Client: My target is phosphopantetheine adenylyltransferase from Sphaerochaeta: MKPSYNVAMLPGSFDPPTNGHIDIIERSAILYNKLFVVVADNVQKNCIFTAEERKHMLEQILSGHKNIEVVSYRGLVVEFARENGIGVMIRGVRALVDFGYEFELAMTNKQLNESLEVLFMPTSPKYFQLRSSAIKEMAAYGADISPMVPPLVVQMMGNRVKLLTQ

The starting binder is a nanobody: QVQLQESGGGLVQAGGSLRLSCAASGSIVSENNMTWYRQAPGKQREWVATMNNKGAKSYASSVEGRFTLSRDNAKNTVYLQMNSLKPEDTAVYYCNLFRKGKNYWGQGTQVTVSS

Computed backbone of the complex, before any changes:
């Protein structure tokens, strides 16, 4: 399928989705005719939520945006882009050390799909320090995560933490 | 304080239908994410369906196409219409709501699907 540069994808684990993720997703959706939010379905990764649960959280949170489609995908994201005619991949960047890694990954992805452009979007300053791993750790110690994640995520984290300790 | 009351459970043959209700005290169904969970004996509680405050609905893949959420904001009640029931749907069904930093649960209602 010919790539469209009016169609973008934004891949991630989203375990859980954070306010930082939602900010980048919504800013990206303004720039493109269609945005695929791609939940990585990697059975080897130690996620607190299943890919189905993460996809459904994002669908619920983003339900007001008609040009966003949330999907789960197992495999290389460059193949998803090829299969769906996607010309742009968006990656959020929080810090300089993240950029080094993201740059190397972009080089690898370009070798696998020469038509796919990788664009970097800096995190909004108010979400600079938000990381899913930190949020999971804070929740495990009973800290209030509500400033960092959408309300549905607080709800489901609270239910998931109780399930893990029972 | 929010109180949730599930009703509508019972015994039904496979292929049958039930409608569960979750009535909330206070007027908050339209302002919050309303979620159904279920728990079969000896299993972990599992997510079934969510309706957000904008009315958008999401379902677990095991029930999609068979279960339908609706709400009546005047009655502060969410409904789960369960069609084409299977024995594996047998569980206690719980209504869940998150408000002002707290998760609220109903007492649960038993659904038993016989073959």

What is the site like?

Consultant: It is mostly helical, with the target's Glu52, His56, Gln60 and Ser63 in one stretch and Leu152, Val154, Gln155 and Asn159 in another. Numbering runs sequentially along each chain, without an antibody scheme. Every structure and binding effect I describe is computed, not measured.

Client: Each mutant is compared with the parent sequence, meaning the best design so far. What does p.Asn33Ser do?

Consultant: It is expected to reduce affinity. The binder's Asn33, in CDR1, rests against target Leu152, and with serine there is no reliable placement. The shorter side chain may give up useful packing.

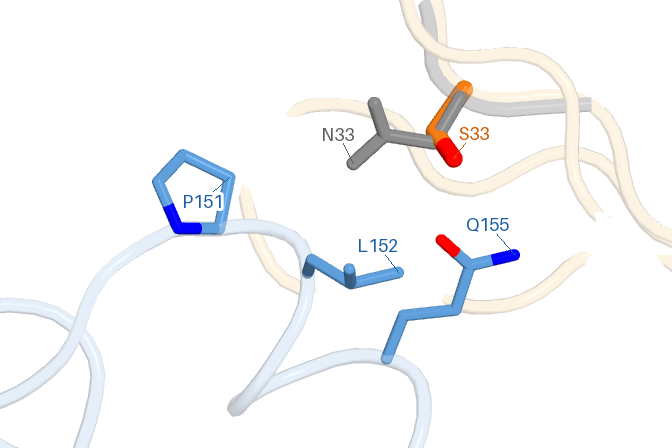
Replacement p.Asn33Ser overlaid on the parent pose near Pro151, Leu152 and Gln155, with the old side chain gray, the new one orange and target residues blue. These views use one predicted model apiece and draw its polar contacts as dashes; the text goes by what most predictions agree on, which may be fewer bonds.

Client: What about p.Asn96Tyr, in CDR3?

Consultant: This mutant is a poorer predicted binder. Asn96 hydrogen-bonds to the target's Gln155 and Asn159, whereas tyrosine yields no dependable complex. Its ring may be too bulky for that polar spot.

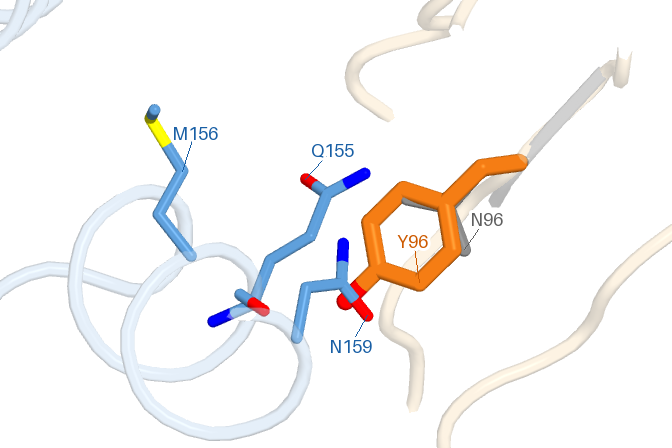
Replacement p.Asn96Tyr overlaid on the parent pose, with target Gln155, Met156 and Asn159.

Client: And p.Asn96Asp?

Consultant: The modelled interaction gets weaker, and the binding arrangement is uncertain. Aspartate matches asparagine in size but is charged and cannot donate a hydrogen bond, so the target's Gln155 and Asn159 probably favor a neutral amide partner.

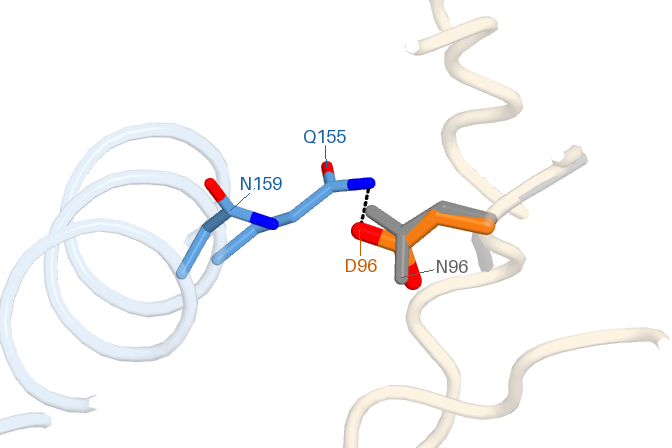
Replacement p.Asn96Asp beside target Gln155 and Asn159.

Client: How does p.Phe98Glu fare?

Consultant: It is less likely to bind, by the model. Phe98 in CDR3 lies against target Val154 and Gln155, while the glutamate mutant has no settled position. A charge is presumably a poor substitute for that nonpolar surface.

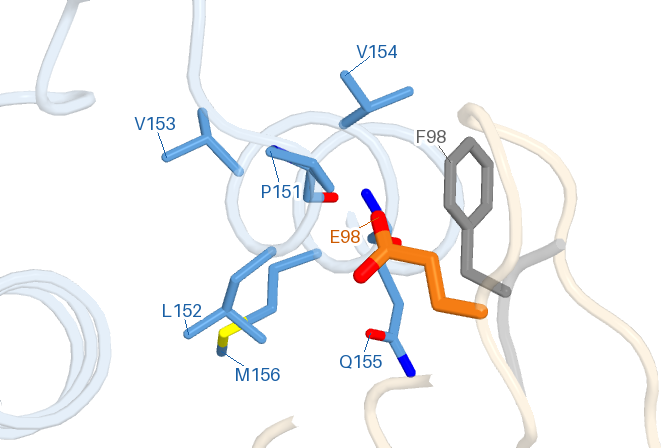
Replacement p.Phe98Glu overlaid on the parent pose, with target Pro151 through Met156.

Client: What happens with p.Thr35Leu and p.Gly101Asn together?

Consultant: The modelled interface improves greatly, and this becomes the parent sequence. In CDR1, Thr35's hydrogen bond to target Gln155 gives way to leucine packing against Gln155 and Met156. In CDR3, Gly101 has no steady contact, but asparagine bonds to target Asp144.

The binder's Asn33 also gains a backbone bond to Gln155 and its Trp47 meets Met156, while its Ser58 loses a bond to His56. Nonpolar cover for the methionine and the new polar contact could each help, but their contributions cannot be separated.

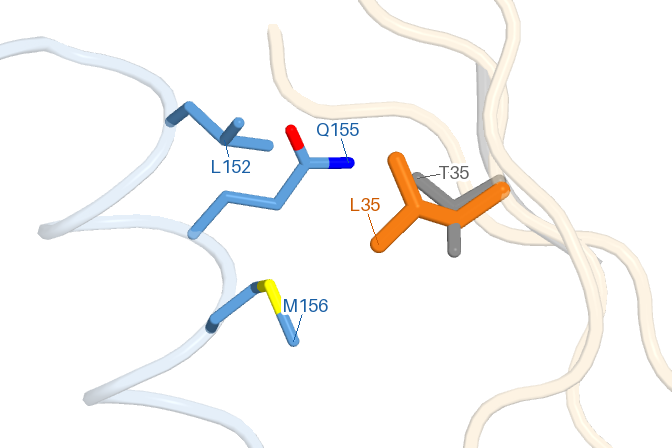
Replacement p.Thr35Leu with target Leu152, Gln155 and Met156.

Client: What about p.Asn52Leu with p.Phe98Trp?

Consultant: The pair is expected to reduce affinity sharply, and no trustworthy complex emerges. Asn52 in CDR2 hydrogen-bonds to target Gln60 and Ser63, which a leucine side chain cannot do. Tryptophan may also crowd target Val154 and Gln155, where Phe98 sits. Either replacement could be responsible.

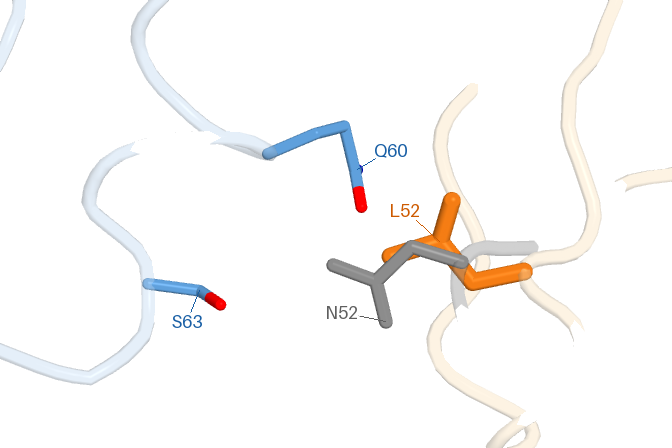
Replacement p.Asn52Leu near target Gln60 and Ser63.

Client: And p.Ser58Thr, in CDR2?

Consultant: Predicted affinity is about the same, so the parent keeps serine. Ser58 touches target His56 and Gln60 and bonds to the latter. Threonine retains the Gln60 contacts and bonds to His56, while the binder's Thr50 gains a backbone bond to Gln60. Either small hydroxyl side chain seems adequate.

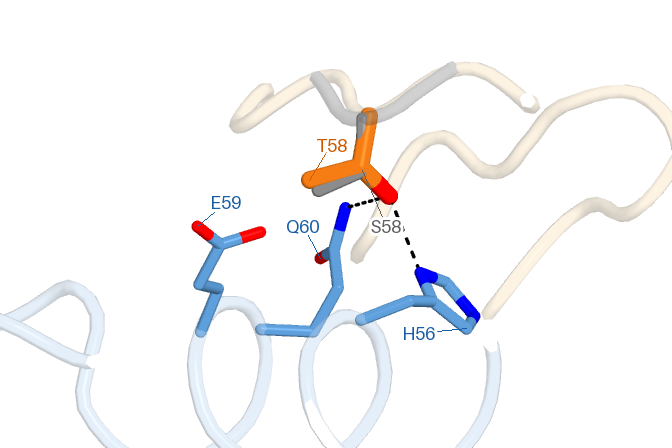
Replacement p.Ser58Thr with target His56, Glu59 and Gln60.

Client: How do p.Asn52His and p.Asn103Tyr do together?

Consultant: They make a much poorer predicted binder, with no reliable placement. In the parent, Asn52 bonds to target Gln60 and Ser63, and Asn103 in CDR3 bonds to target Asn159 and the backbone of Gln155. Rings may disturb the geometry these compact amides provide, though I cannot blame either individually.

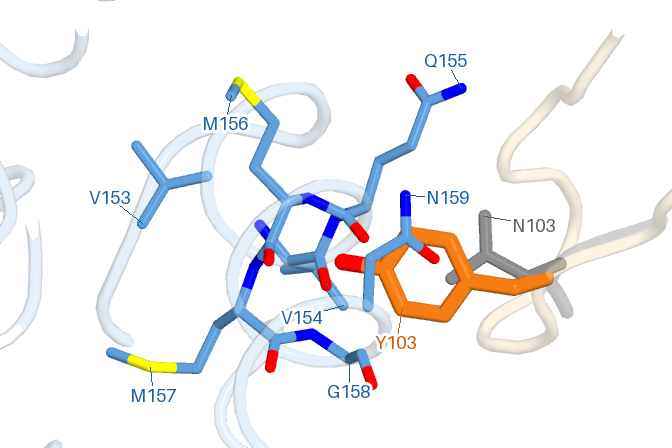
Replacement p.Asn103Tyr overlaid on the parent pose, with target Val153 through Asn159.

Client: What does p.Asn103His do alone?

Consultant: The modelled interface deteriorates severely. Asn103's bonds to target Gln155 and Asn159 have no dependable counterpart, because the mutant's position is unresolved. Histidine can form hydrogen bonds too, which suggests that size and shape matter here as well as polarity.

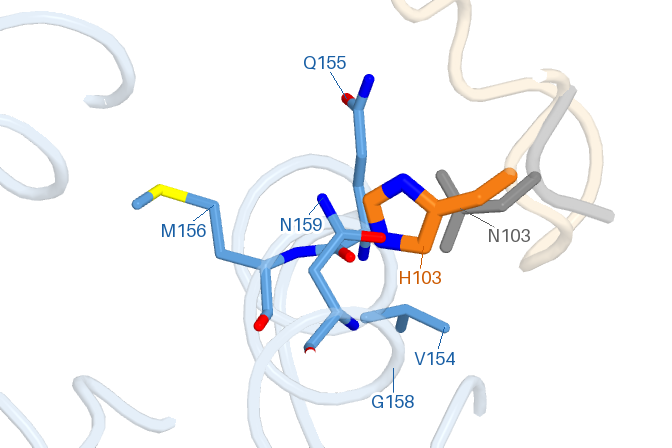
Replacement p.Asn103His overlaid on the parent pose, with target Val154, Gln155, Met156, Gly158 and Asn159.

Client: What about p.Glu31Ile, in CDR1?

Consultant: The modelled interaction is essentially unchanged, and the parent stays. Neither side chain touches the target steadily, which probably explains the tolerance. The binder's Ala56 loses its backbone bond to Gln60 and its Asn103 loses the bond to Asn159, without evident cost.

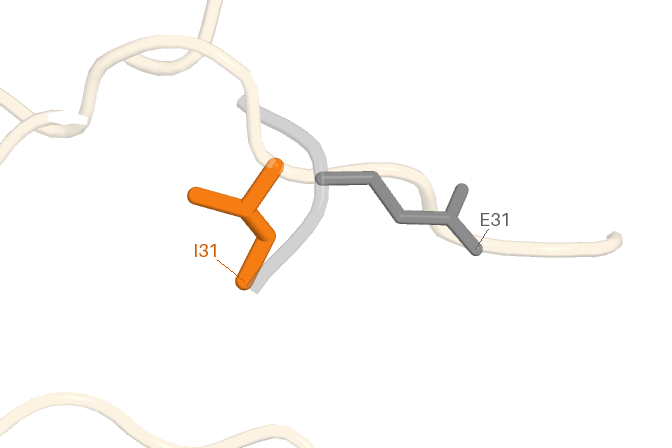
Replacement p.Glu31Ile, with no target residue close enough to be drawn.

Client: And p.Ala56Val, in CDR2?

Consultant: It is expected to enhance affinity, and joins the parent sequence. Valine keeps alanine's backbone hydrogen bond to target Gln60 and also reaches target Ser63. That added packing plausibly accounts for the gain, even though the binder's Asn52 loses a backbone bond to Gln60.

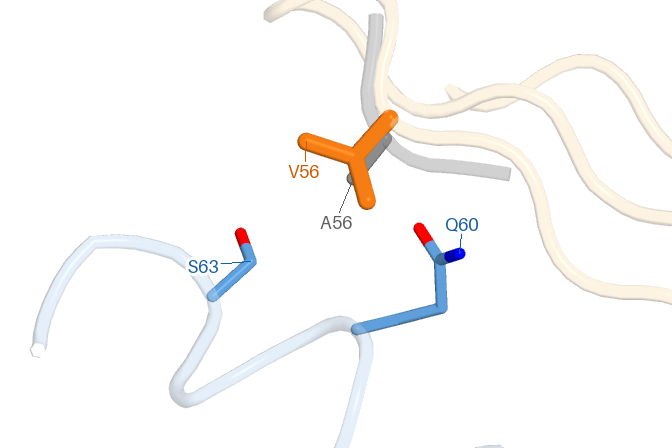
Replacement p.Ala56Val beside target Gln60 and Ser63.

Client: What comes of p.Asn33Asp with p.Tyr59Asn?

Consultant: The modelled interaction gets weaker. Asn33 packs against target Leu152 and bonds through its backbone to Gln155, but aspartate only grazes them. Position 59 in CDR2 just brushes target Glu52 before and after, and the binder's Ser58 stops packing against Gln60. A charge beside leucine may be unfavorable, but the replacement at 59 could contribute too.

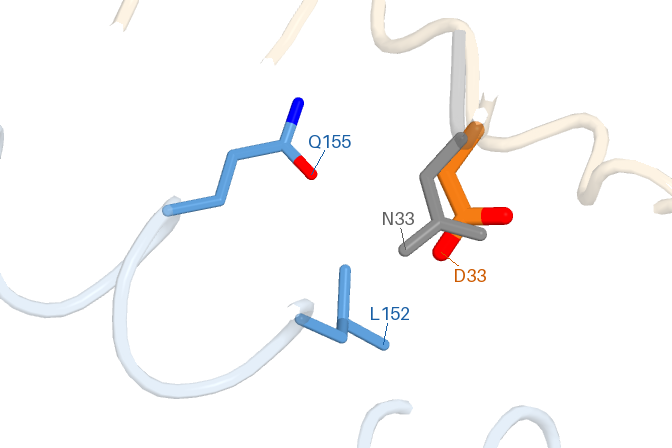
Replacement p.Asn33Asp with target Leu152 and Gln155.

Client: How about p.Thr50Phe?

Consultant: That mutant is far less likely to bind, by the model. Thr50 in CDR2 bonds to target His56 and fits against His56 and Gln60, whereas phenylalanine gives no convincing arrangement. The ring lacks the hydroxyl and probably needs more room than is available.

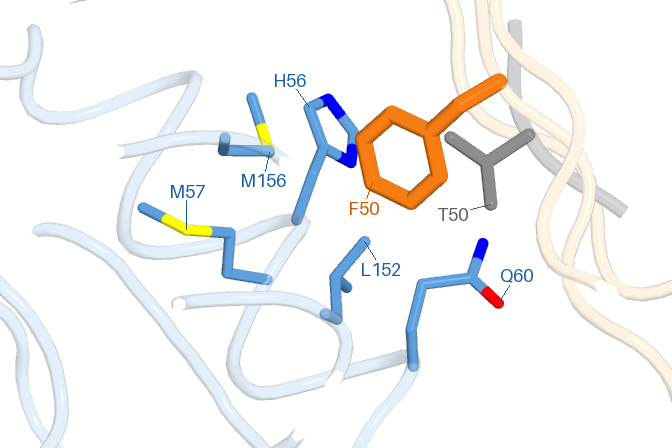
Replacement p.Thr50Phe with target His56, Met57, Gln60, Leu152 and Met156.

Client: What does p.Ser58Thr do now that the parent has Val56?

Consultant: Predicted affinity again hardly moves, so serine remains. Both residues touch and bond to target Gln60, and threonine adds a bond to His56. An extra hydrogen bond need not make a better predicted binder.

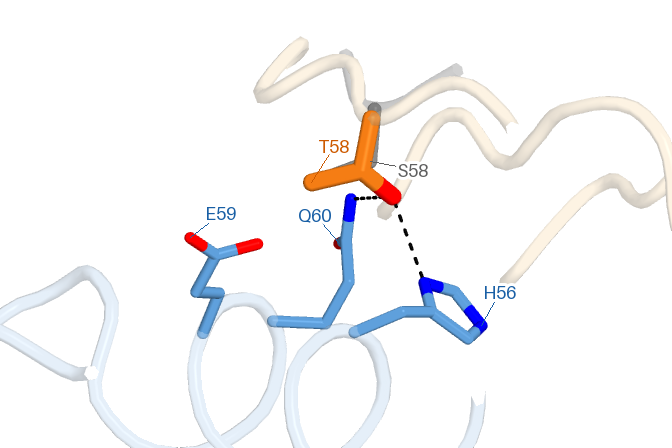
Replacement p.Ser58Thr in the Val56 background, with target His56, Glu59 and Gln60.

Client: And p.Asn96Leu?

Consultant: The modelled interface deteriorates greatly. Asn96's bonds to target Gln155 and Asn159 disappear, and the binder adopts a different pose in which leucine merely skims target Thr108. Taken with tyrosine and aspartate, this suggests the position needs a compact, neutral hydrogen-bonding group.

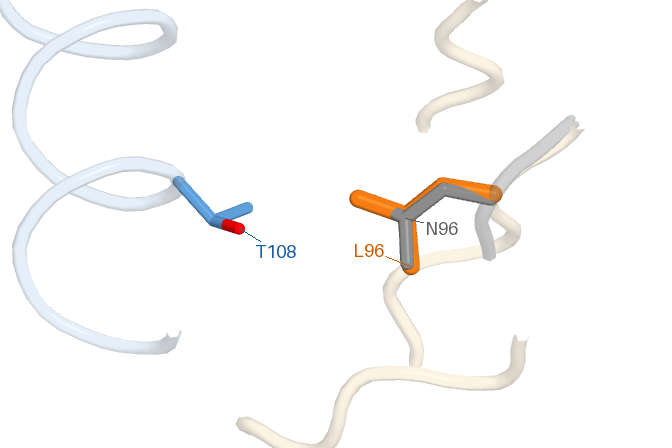
Replacement p.Asn96Leu near target Thr108, with the old binder overlaid on the new pose.

Client: What about p.Phe98Leu?

Consultant: It is a better predicted binder and becomes the parent sequence. Leucine keeps phenylalanine's packing against target Val154 and Gln155 and adds Pro151. The binder's Asn101 switches its bond from Asp144 to Ser146, while its Tyr37 and Asn96 lose their bonds to Asn159. A smaller side chain that is still nonpolar may fit this patch more closely.

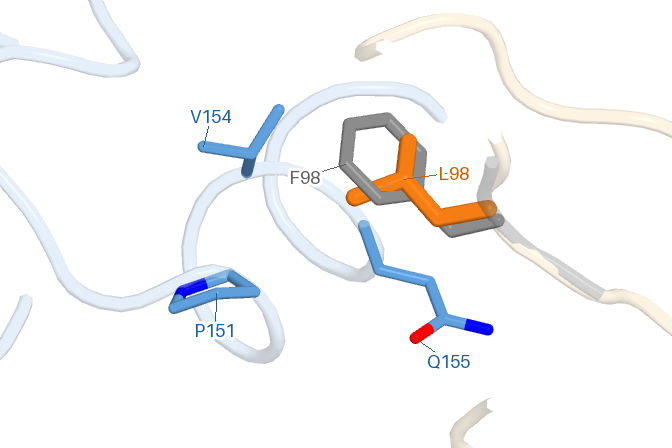
Replacement p.Phe98Leu with target Pro151, Val154 and Gln155.

Client: Which design is best overall?

Consultant: The one carrying p.Thr35Leu, p.Ala56Val, p.Phe98Leu and p.Gly101Asn. It is a far better predicted binder than the start, and its interface is modelled with confidence.

Its sequence is: QVQLQESGGGLVQAGGSLRLSCAASGSIVSENNMLWYRQAPGKQREWVATMNNKGVKSYASSVEGRFTLSRDNAKNTVYLQMNSLKPEDTAVYYCNLLRKNKNYWGQGTQVTVSS

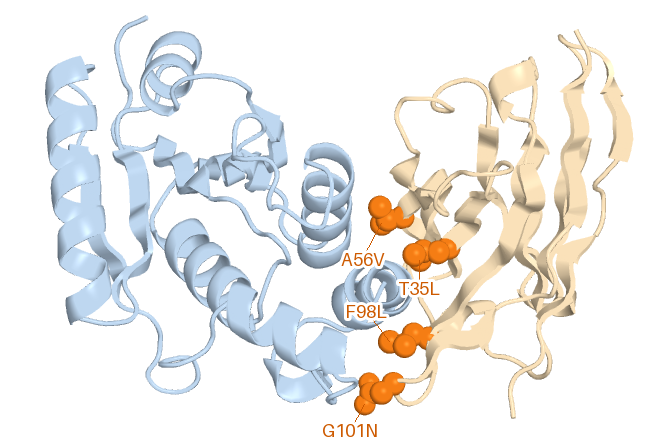
The whole final complex, with the target pale blue, the binder pale orange and side chains that differ from the start as orange spheres.

Client: So what does this target want from a binder?

Consultant: The predictions favor compact polar groups facing the target's glutamines. The binder's Asn96 and Asn103 bond to Gln155, while its Thr50, Asn52 and Ser58 engage His56, Gln60 and Ser63. Threonine serves equally well at 58.

Around these, they favor modest nonpolar side chains: Leu98 against target Pro151 and Val154, and Val56 against Ser63. Leu35, against Leu152 and Met156, is supported only jointly with Asn101. Binder Asn33 is worth keeping beside Leu152. The framework contributes too, with Trp47 against target Glu52, His56 and Met156, Ser61 bonded to Glu52, and Tyr37 and Trp105 against Asn159, though none of these binder positions is varied here.

They disfavor rings at binder positions 50, 96 and 103, negative charge at 96 and 98, leucine at 96 and serine at 33. Replacing Asn52 also looks risky, although that evidence comes only from paired replacements.